The target is a BadM/Rrf2 family transcriptional regulator from Bacillota.

Target sequence: MRVSTRVRYGTRALVDIAEHHGNGPVCLRDIARRQKVSQPYLEQLILLLKAAGLVRSIRGARGGFVLARDPAEISMIEVMTTLGWESEVVDCVGDPGSCSRAGACGMRDFWCRLSDAVSKVVGSTTLADLMQEQAETSNSHCRPGYRRVGC

Starting binder sequence: GREELFRRFIRFLGILAAQGDDEDPRENEALRAVAQEVADLRERPASEAEIEAAYRRHKRRYLGQ

This is the structural model for those sequences.
């Protein structure tokens, strides 16, 4: 299973808005610069986040983007599925017909358990949790050898 | 309710996003069009009937359902 570019950068854009909106609406140009994403691609990502009700636009010269909901109420499963995330670790978990051995394959139960574990992590993680984990990382430099998603 | 209809609409958006090519935004014209209408519907007091009609129209057009 791989996290797509859209899911990665869409999540990073959302976190960026969440971390900076306390200083007023966050403008597109600043997000694009900080996240190193082209403005046209970022516009598409933001549009998805707006459609999902995660972000609102504020009009005017001091306008930009703000979170639409409390980050503690935003589940990462909502964010990632909006961005096109597929939770199954192998095709046969989500589509038994894609595997010629589906009815006889003992390994399918293991893949199902793995997919459930991934979905449980994503479903129990909020945007507020990610913001706190990022703040903790920023307060101490990563030590070599400790694995982090996206580090 | 209104929010439940949006949840269905957003699930449909997720399906479109999963089918698209990440690196070619022009091939995601359906995704952009649907996402734009959902965003517009959220910004105004759209009725449940309007939201459901838009959902059915886009599903029929882009998924043949």
């Amino acid at each position: 299973m791989r996290v797509s570019t859209r899911v990665r950068y869409g999540t990073r854009a959302l976190v960026d808005i969440a971390e900076h909106h306390g200083n007023g609406p966050v403008c597109l140009r600043d997000i694009a610069r900080r996240q190193k994403v082209s403005q046209p691609y970022l516009e598409q990502l933001i549009l998805l986040l707006k459609a999902a009700g995660l972000v609102r636009s504020i009009r005017g010269a001091r306008g930009g983007f703000v979170l639409a909901r409390d980050p503690a109420e935003i589940s990462m499963i909502e964010v990632m599925t909006t961005l096109g995330w597929e939770s199954e670790v192998v095709d046969c978990v989500g589509d038994p017909g894609s595997c010629s051995r589906a009815g006889a394959c003992g390994m399918r139960d293991f893949w199902c358990r793995l997919s459930d574990a991934v979905s449980k992590v994503v479903g129990s993680t909020t945007l507020a949790d990610l913001m706190q984990e990022q703040a903790e990382t920023s307060n101490s430099h990563c030590r070599p050898g400790y694995r982090r998603v996206g580090c | 309710g209104r929010e439940e209809l949006f949840r269905r609409f957003i699930r449909f958006l997720g399906i479109l996003a999963a089918q698209g090519d990440d690196e070619d935004p022009r091939e995601n014209e359906a995704l952009r069009a649907v996402a734009q209408e959902v965003a517009d519907l959220r910004e105004r007091p759209a009725s449940e009937a309007e939201i459901e009609a838009a959902y059915r129209r886009h599903k029929r057009r882009y998924l043949g359902q």

All structures and binding effects here are computed rather than measured, and may be mistaken.

## Mutant 1

Problem: Is the binder's p.Asp22Glu mutant predicted to bind more strongly than the starting baseline?

Solution: No, about as well. The longer loop residue keeps the salt bridge to target Arg6, while its hydrogen bond moves from the backbone of target Thr5 to that of Arg6. Either acid seems to serve, and Asp22 stays.

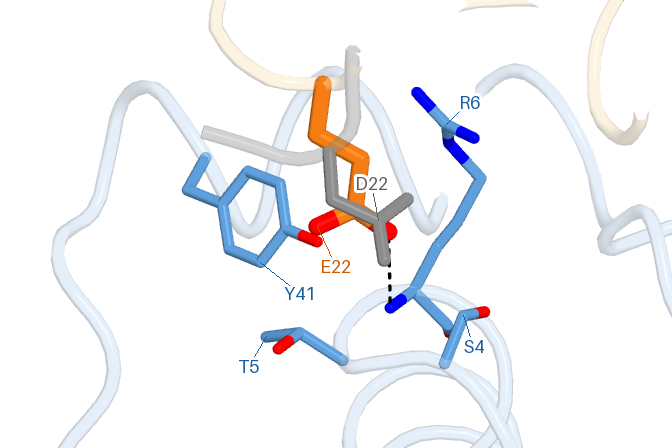
p.Asp22Glu near target Thr5, Arg6 and Tyr41, with the old side chain gray, the new one orange and target residues blue. Here and below, any dashes link polar atoms that lie close in one sampled model; only those that persist from model to model count as bonds in the text.

## Mutant 2

Problem: Does p.Asp22His with p.Glu43Leu impair predicted binding?

Solution: Yes, it does. Binder Asp22 pairs with target Arg6, and Glu43, on helix 2, with target Lys50 and Arg59. The mutant has no reliable pose. Removing both negative charges is a plausible cause, though their effects cannot be separated.

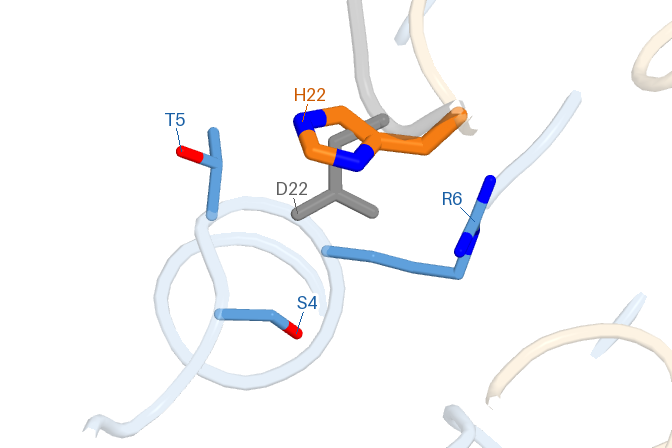
p.Asp22His, overlaid on the baseline pose, near target Thr5 and Arg6.

## Mutant 3

Problem: Does p.Ile10Val improve or worsen modelled binding?

Solution: It improves it. On binder helix 1, isoleucine touches target Ala51, Ala52 and Thr82, whereas valine touches only Ala52. The smaller side chain may fit more easily, but the contacts alone do not explain the gain. This becomes the baseline.

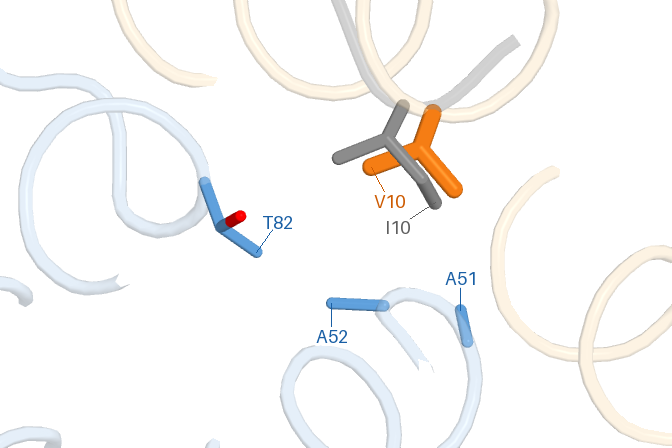
p.Ile10Val near target Ala51, Ala52 and Thr82.

## Mutant 4

Problem: Is the p.Val38Ile version expected to bind better than the baseline?

Solution: Yes, it is the better predicted binder. Both residues rest against target Ala51 from binder helix 2, and isoleucine's extra carbon probably covers that small nonpolar side chain more fully. The mutation is kept.

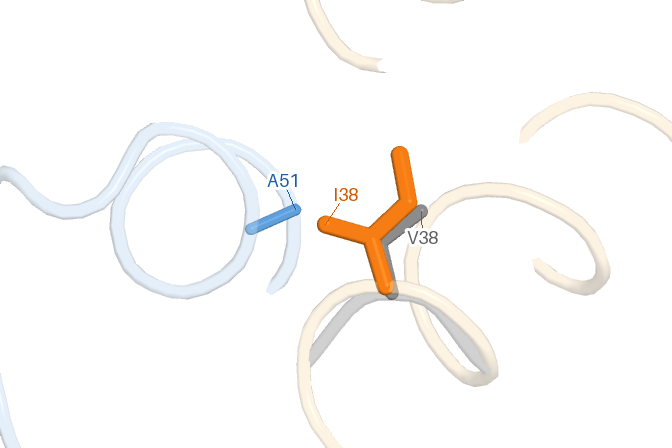
p.Val38Ile beside target Ala51.

## Mutant 5

Problem: Is p.Ala17Met with p.Ala39Lys tolerated without loss of predicted affinity?

Solution: No, the predicted loss is large. In the baseline, binder Ala17 hydrogen-bonds through its backbone to target Arg6, and Ala39 lies against target Lys50. The mutant cannot be placed with confidence. Methionine may crowd the first site, or lysine may repel the like charge at the second.

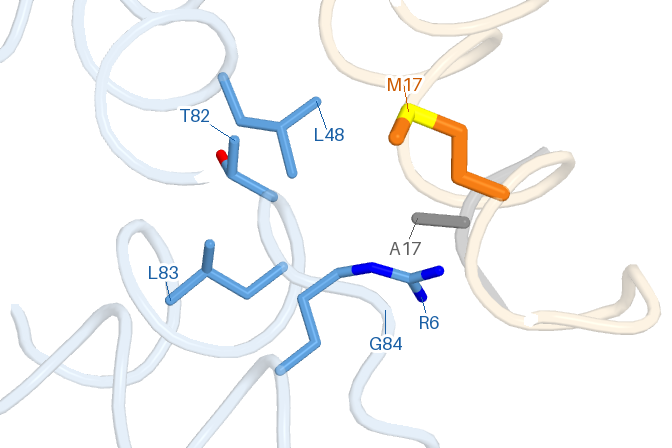
p.Ala17Met, overlaid on the baseline pose, near target Arg6, Leu48 and Leu83.

## Mutant 6

Problem: Is the mutant with p.Gly14Gln, p.Ala17Tyr and p.Ile38Trp a stronger predicted binder?

Solution: No, it is far weaker. Binder Gly14 grazes target Thr81, Thr82 and Gly84, Ala17 bonds to target Arg6, and Ile38 covers target Ala51. All three grow, and no dependable pose emerges. Crowding is likely, but cannot be pinned on one mutation.

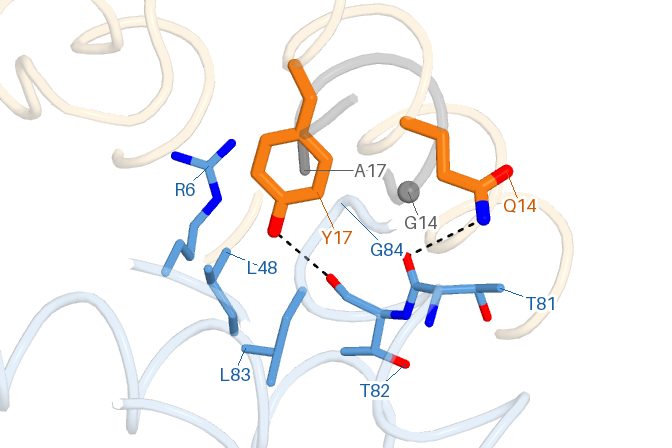
p.Ala17Tyr and p.Gly14Gln near target Arg6, Leu48, Thr82 and Gly84.

## Mutant 7

Problem: Does p.Phe6Leu with p.Asp22Pro impair computed binding?

Solution: Yes, severely. Binder position 6 has no lasting target contact either way, while Pro22 gives up the salt bridge to target Arg6 and leans on target Tyr41. The binder shifts, gaining some contacts but losing those of Ala18 with target Gly84 and Glu86 and of Leu31 with target Leu48. The missing acid may be responsible, although Phe6 could also support the binder's fold.

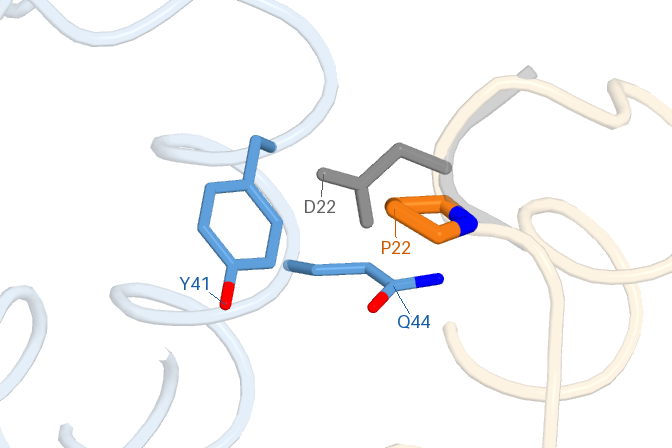
p.Asp22Pro near target Tyr41 and Gln44, with the old binder overlaid on the new pose.

## Mutant 8

Problem: Does p.Ala30Val improve or worsen predicted binding?

Solution: Neither; it looks neutral. This helix 2 position makes no consistent target contact with either side chain. Binder Glu43 loses its hydrogen bond to target Ser57 at no evident cost. The baseline stands.

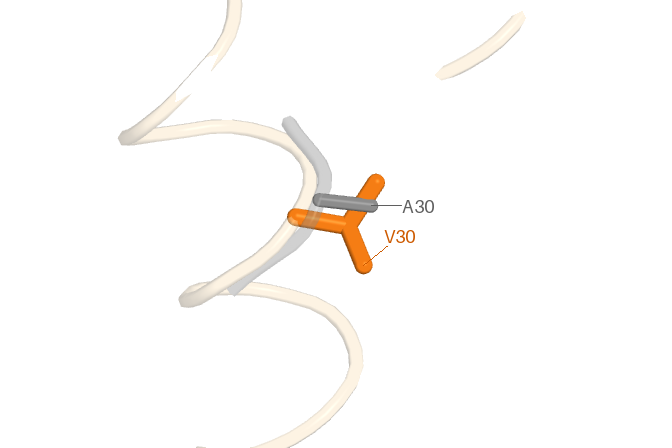
p.Ala30Val, with no target residue close enough to show.

## Mutant 9

Problem: Is the version with p.Val10Trp, p.Gly14Leu and p.Asn28Gln expected to outperform the baseline?

Solution: No, it is a much poorer predicted binder. Binder Val10 meets target Ala52, Gly14 skims the target around Thr82, and Asn28 brushes target Arg6. The mutant's placement is uncertain. Extra bulk on helix 1 may hold it off the target, though no mutation is tested alone.

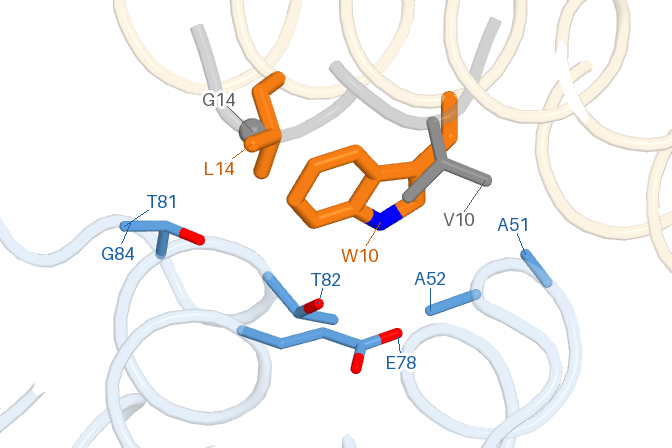
p.Val10Trp and p.Gly14Leu near target Ala52, Thr81, Thr82 and Gly84.

## Mutant 10

Problem: Are p.Leu13Asn, p.Ile38Lys and p.Arg42Lys tolerated together without loss of modelled affinity?

Solution: No, modelled affinity falls sharply. Binder Leu13 and Ile38 cover target Leu48 and Ala51, while Arg42 hydrogen-bonds to the backbone of target Ala51 and Ala52. No convincing pose remains. Polar groups probably suit the nonpolar patch poorly, and lysine may not reproduce arginine's bonds.

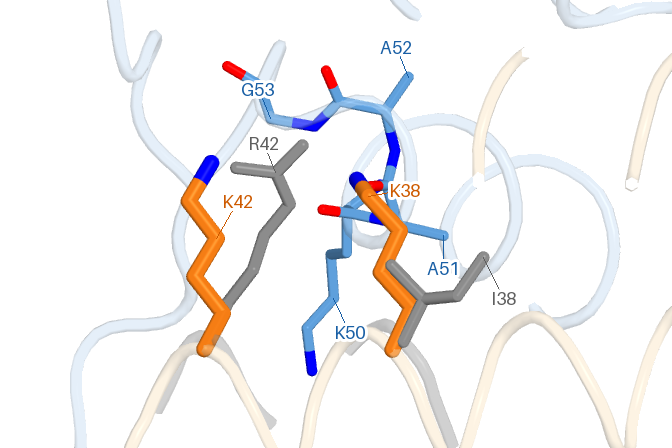
p.Arg42Lys and p.Ile38Lys, overlaid on the baseline pose, near target Lys50, Ala51 and Ala52.

## Mutant 11

Problem: Is the p.Gly20Ala and p.Ala39Val mutant a stronger predicted binder?

Solution: Yes, stronger. Binder Ala20, in the loop, now brushes target Arg6, and Val39 reaches target Ala51 as well as Lys50. Binder Arg42 stops packing against target Ala51 and Gly53 but still bonds to the Ala51 backbone, and Glu43 loses target Ser57. Better nonpolar coverage or a stiffer loop could explain the gain. Both mutations enter the baseline.

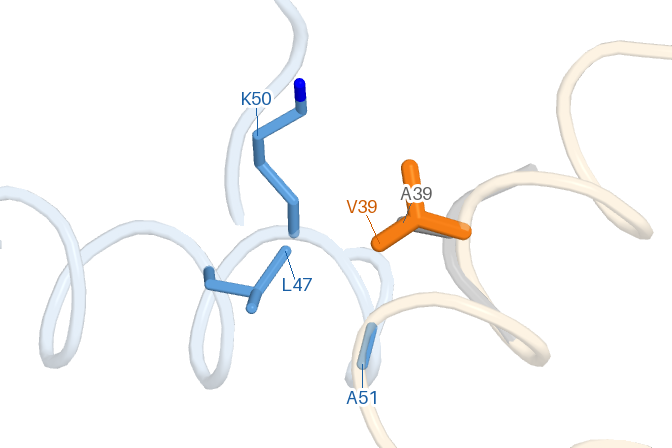
p.Ala39Val near target Leu47, Lys50 and Ala51.

## Mutant 12

Problem: Does p.Ala35Tyr impair predicted binding?

Solution: Yes, badly. From binder helix 2, alanine touches target Leu47, and tyrosine adds target Gln44 and Leu48. Yet binder Leu13 and Leu31 both lose contact with Leu48. The ring appears to displace useful packing, which new contacts elsewhere do not make up for.

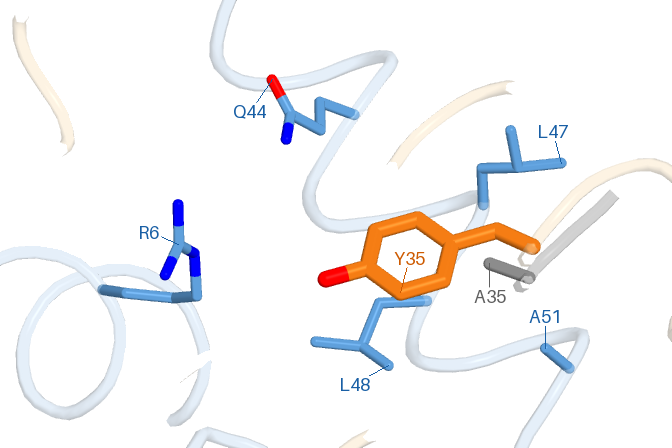
p.Ala35Tyr near target Gln44, Leu47 and Leu48.

## Mutant 13

Problem: Does p.Arg42Met improve or worsen computed binding?

Solution: It worsens it greatly. Binder Arg42 hydrogen-bonds to the backbone of target Ala51, near the end of a helix. Methionine packs there but cannot donate a hydrogen bond to an exposed carbonyl, which probably explains the loss.

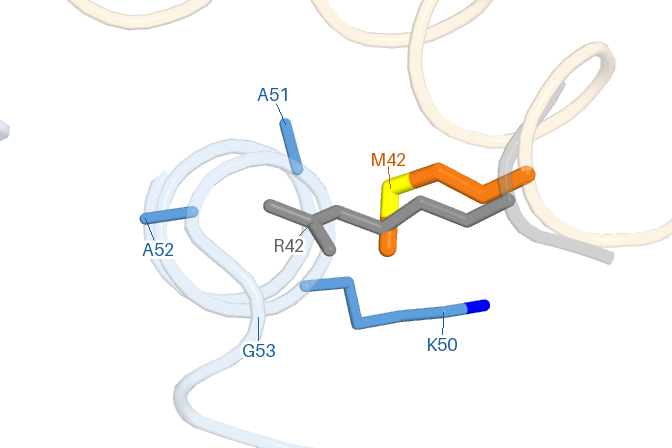
p.Arg42Met near target Ala51, Ala52 and Gly53.

## Mutant 14

Problem: Is the version with p.Ala20Asp, p.Leu31Phe and p.Ile38Gln expected to bind better than the baseline?

Solution: No, far more poorly. Binder Ala20 lightly touches target Arg6, Leu31 lies against target Arg6 and Leu48, and Ile38 covers target Ala51. The mutant lacks a trustworthy pose. A rigid ring at 31 or a polar amide at 38 could spoil the packing, and the acid's role is unknown.

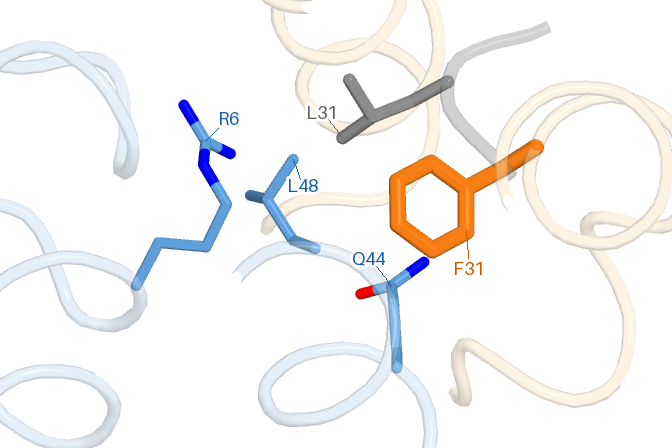
p.Leu31Phe near target Arg6, Gln44 and Leu48.

## Mutant 15

Problem: Is p.Leu13Trp with p.Arg42His tolerated without loss of predicted affinity?

Solution: No, much of the predicted affinity is lost. Binder Leu13 contacts target Leu48 and Arg42 bonds to the target Ala51 backbone, but the mutant has no well-defined placement. Tryptophan may be too large, histidine too short, or both.

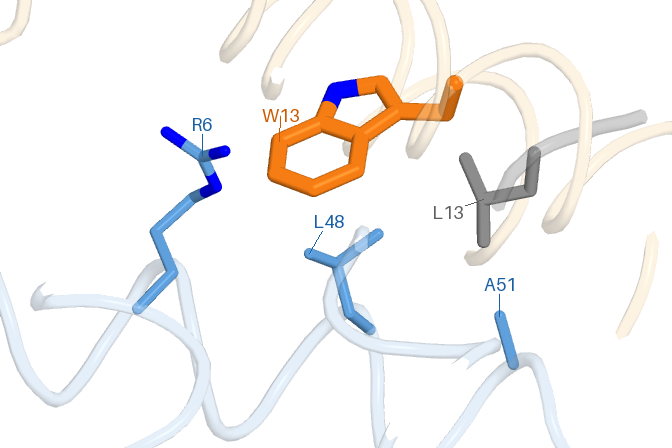
p.Leu13Trp near target Arg6, Leu48 and Ala51.

## Mutant 16

Problem: Is the mutant with p.Glu23Asp, p.Ala30Val and p.Pro45Gly a stronger predicted binder?

Solution: Yes, stronger. None of these positions holds a steady target contact before or after, but binder Ala20 gains a backbone hydrogen bond to target Arg6. The loop mutations at 23 and 45 may let the binder settle differently. Although p.Ala30Val was neutral alone on an earlier baseline, credit cannot be assigned here. All three are carried forward.

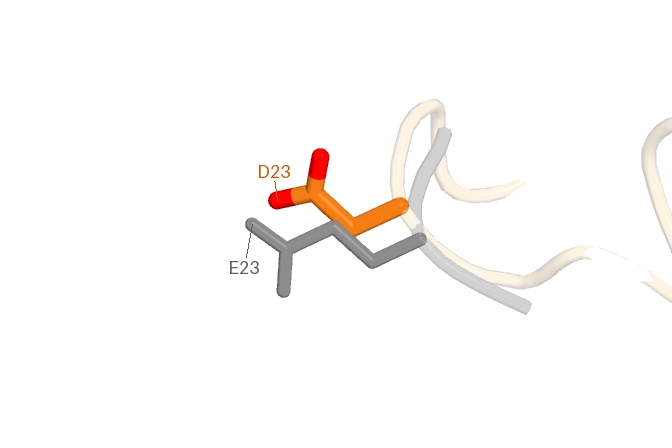
p.Glu23Asp, with no target residue near enough to show.

## Mutant 17

Problem: Does p.Arg42Met impair modelled binding on this updated baseline?

Solution: Yes, severely again. Simple packing replaces the hydrogen bond to the target Ala51 backbone, and binder Leu31 also loses target Leu48. The repeat supports the inference that arginine's polar tip matters.

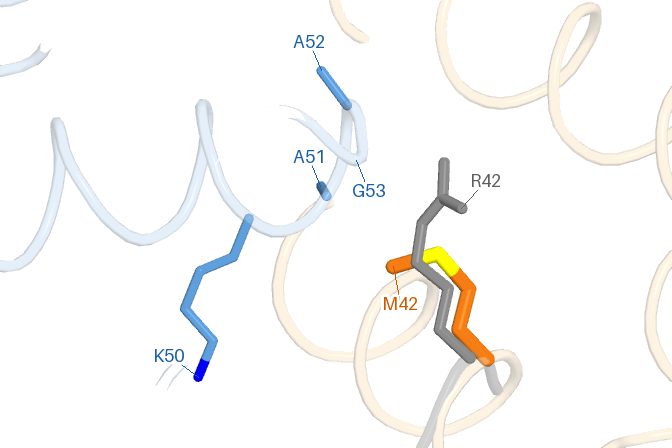
p.Arg42Met beside target Lys50, Ala51 and Ala52.

## Mutant 18

Problem: Does p.Ala35Trp improve or worsen predicted binding?

Solution: It worsens it greatly. Tryptophan extends alanine's contact with target Leu47 to Leu48, but binder Leu13 loses Leu48, and binder Ala20 and Leu31 lose their contacts with target Arg6. Small gains elsewhere do not compensate. As with tyrosine, a large ring seems to disturb its neighbors.

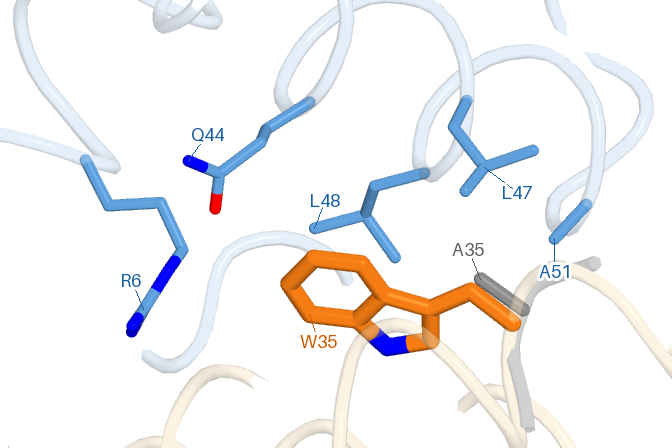
p.Ala35Trp near target Arg6, Leu47 and Leu48.

## What the predictions favor

The best design is mutant 16, which carries p.Ile10Val, p.Gly20Ala, p.Glu23Asp, p.Ala30Val, p.Val38Ile, p.Ala39Val and p.Pro45Gly. It has a confidently modelled interface and is predicted to bind far better than the starting design.

Final binder sequence: GREELFRRFVRFLGILAAQADDDDPRENEVLRAVAQEIVDLRERGASEAEIEAAYRRHKRRYLGQ

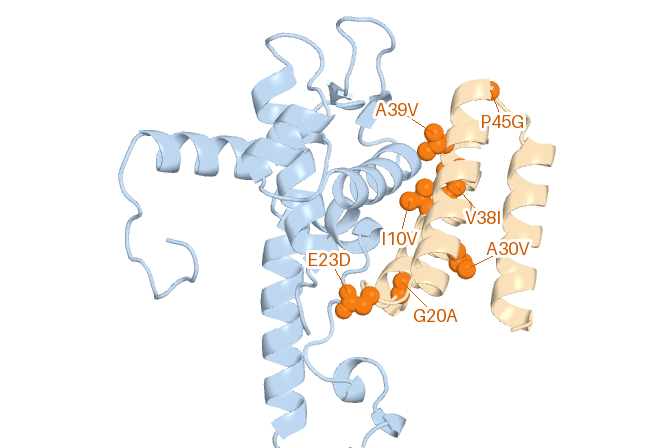
The final complex, with the target pale blue, the binder pale orange and side chains that differ from the start as orange spheres.

The predictions favor modest nonpolar side chains over the target helix bearing Leu47, Leu48, Ala51 and Ala52. Binder Val10, Leu13, Leu31, Ala35, Ile38 and Val39 provide this cover, with valine preferred to isoleucine at 10 and the reverse at 38.

Polar contacts flank that patch. Target Arg6 takes a salt bridge from binder Asp22, where glutamate also serves, and hydrogen bonds from binder Asn28 and the backbones of Ala17 and Ala20. On the other side, binder Arg42 bonds to the target Ala51 backbone and Glu43 pairs with target Lys50.

The clearest things to avoid are large aromatic rings at binder position 35 and methionine in place of Arg42. Judging only from combined mutations, the predictions also disfavor losing the acids at 22 and 43, adding bulk at 10, 13, 14 or 17, and placing polar side chains at 13 or 38.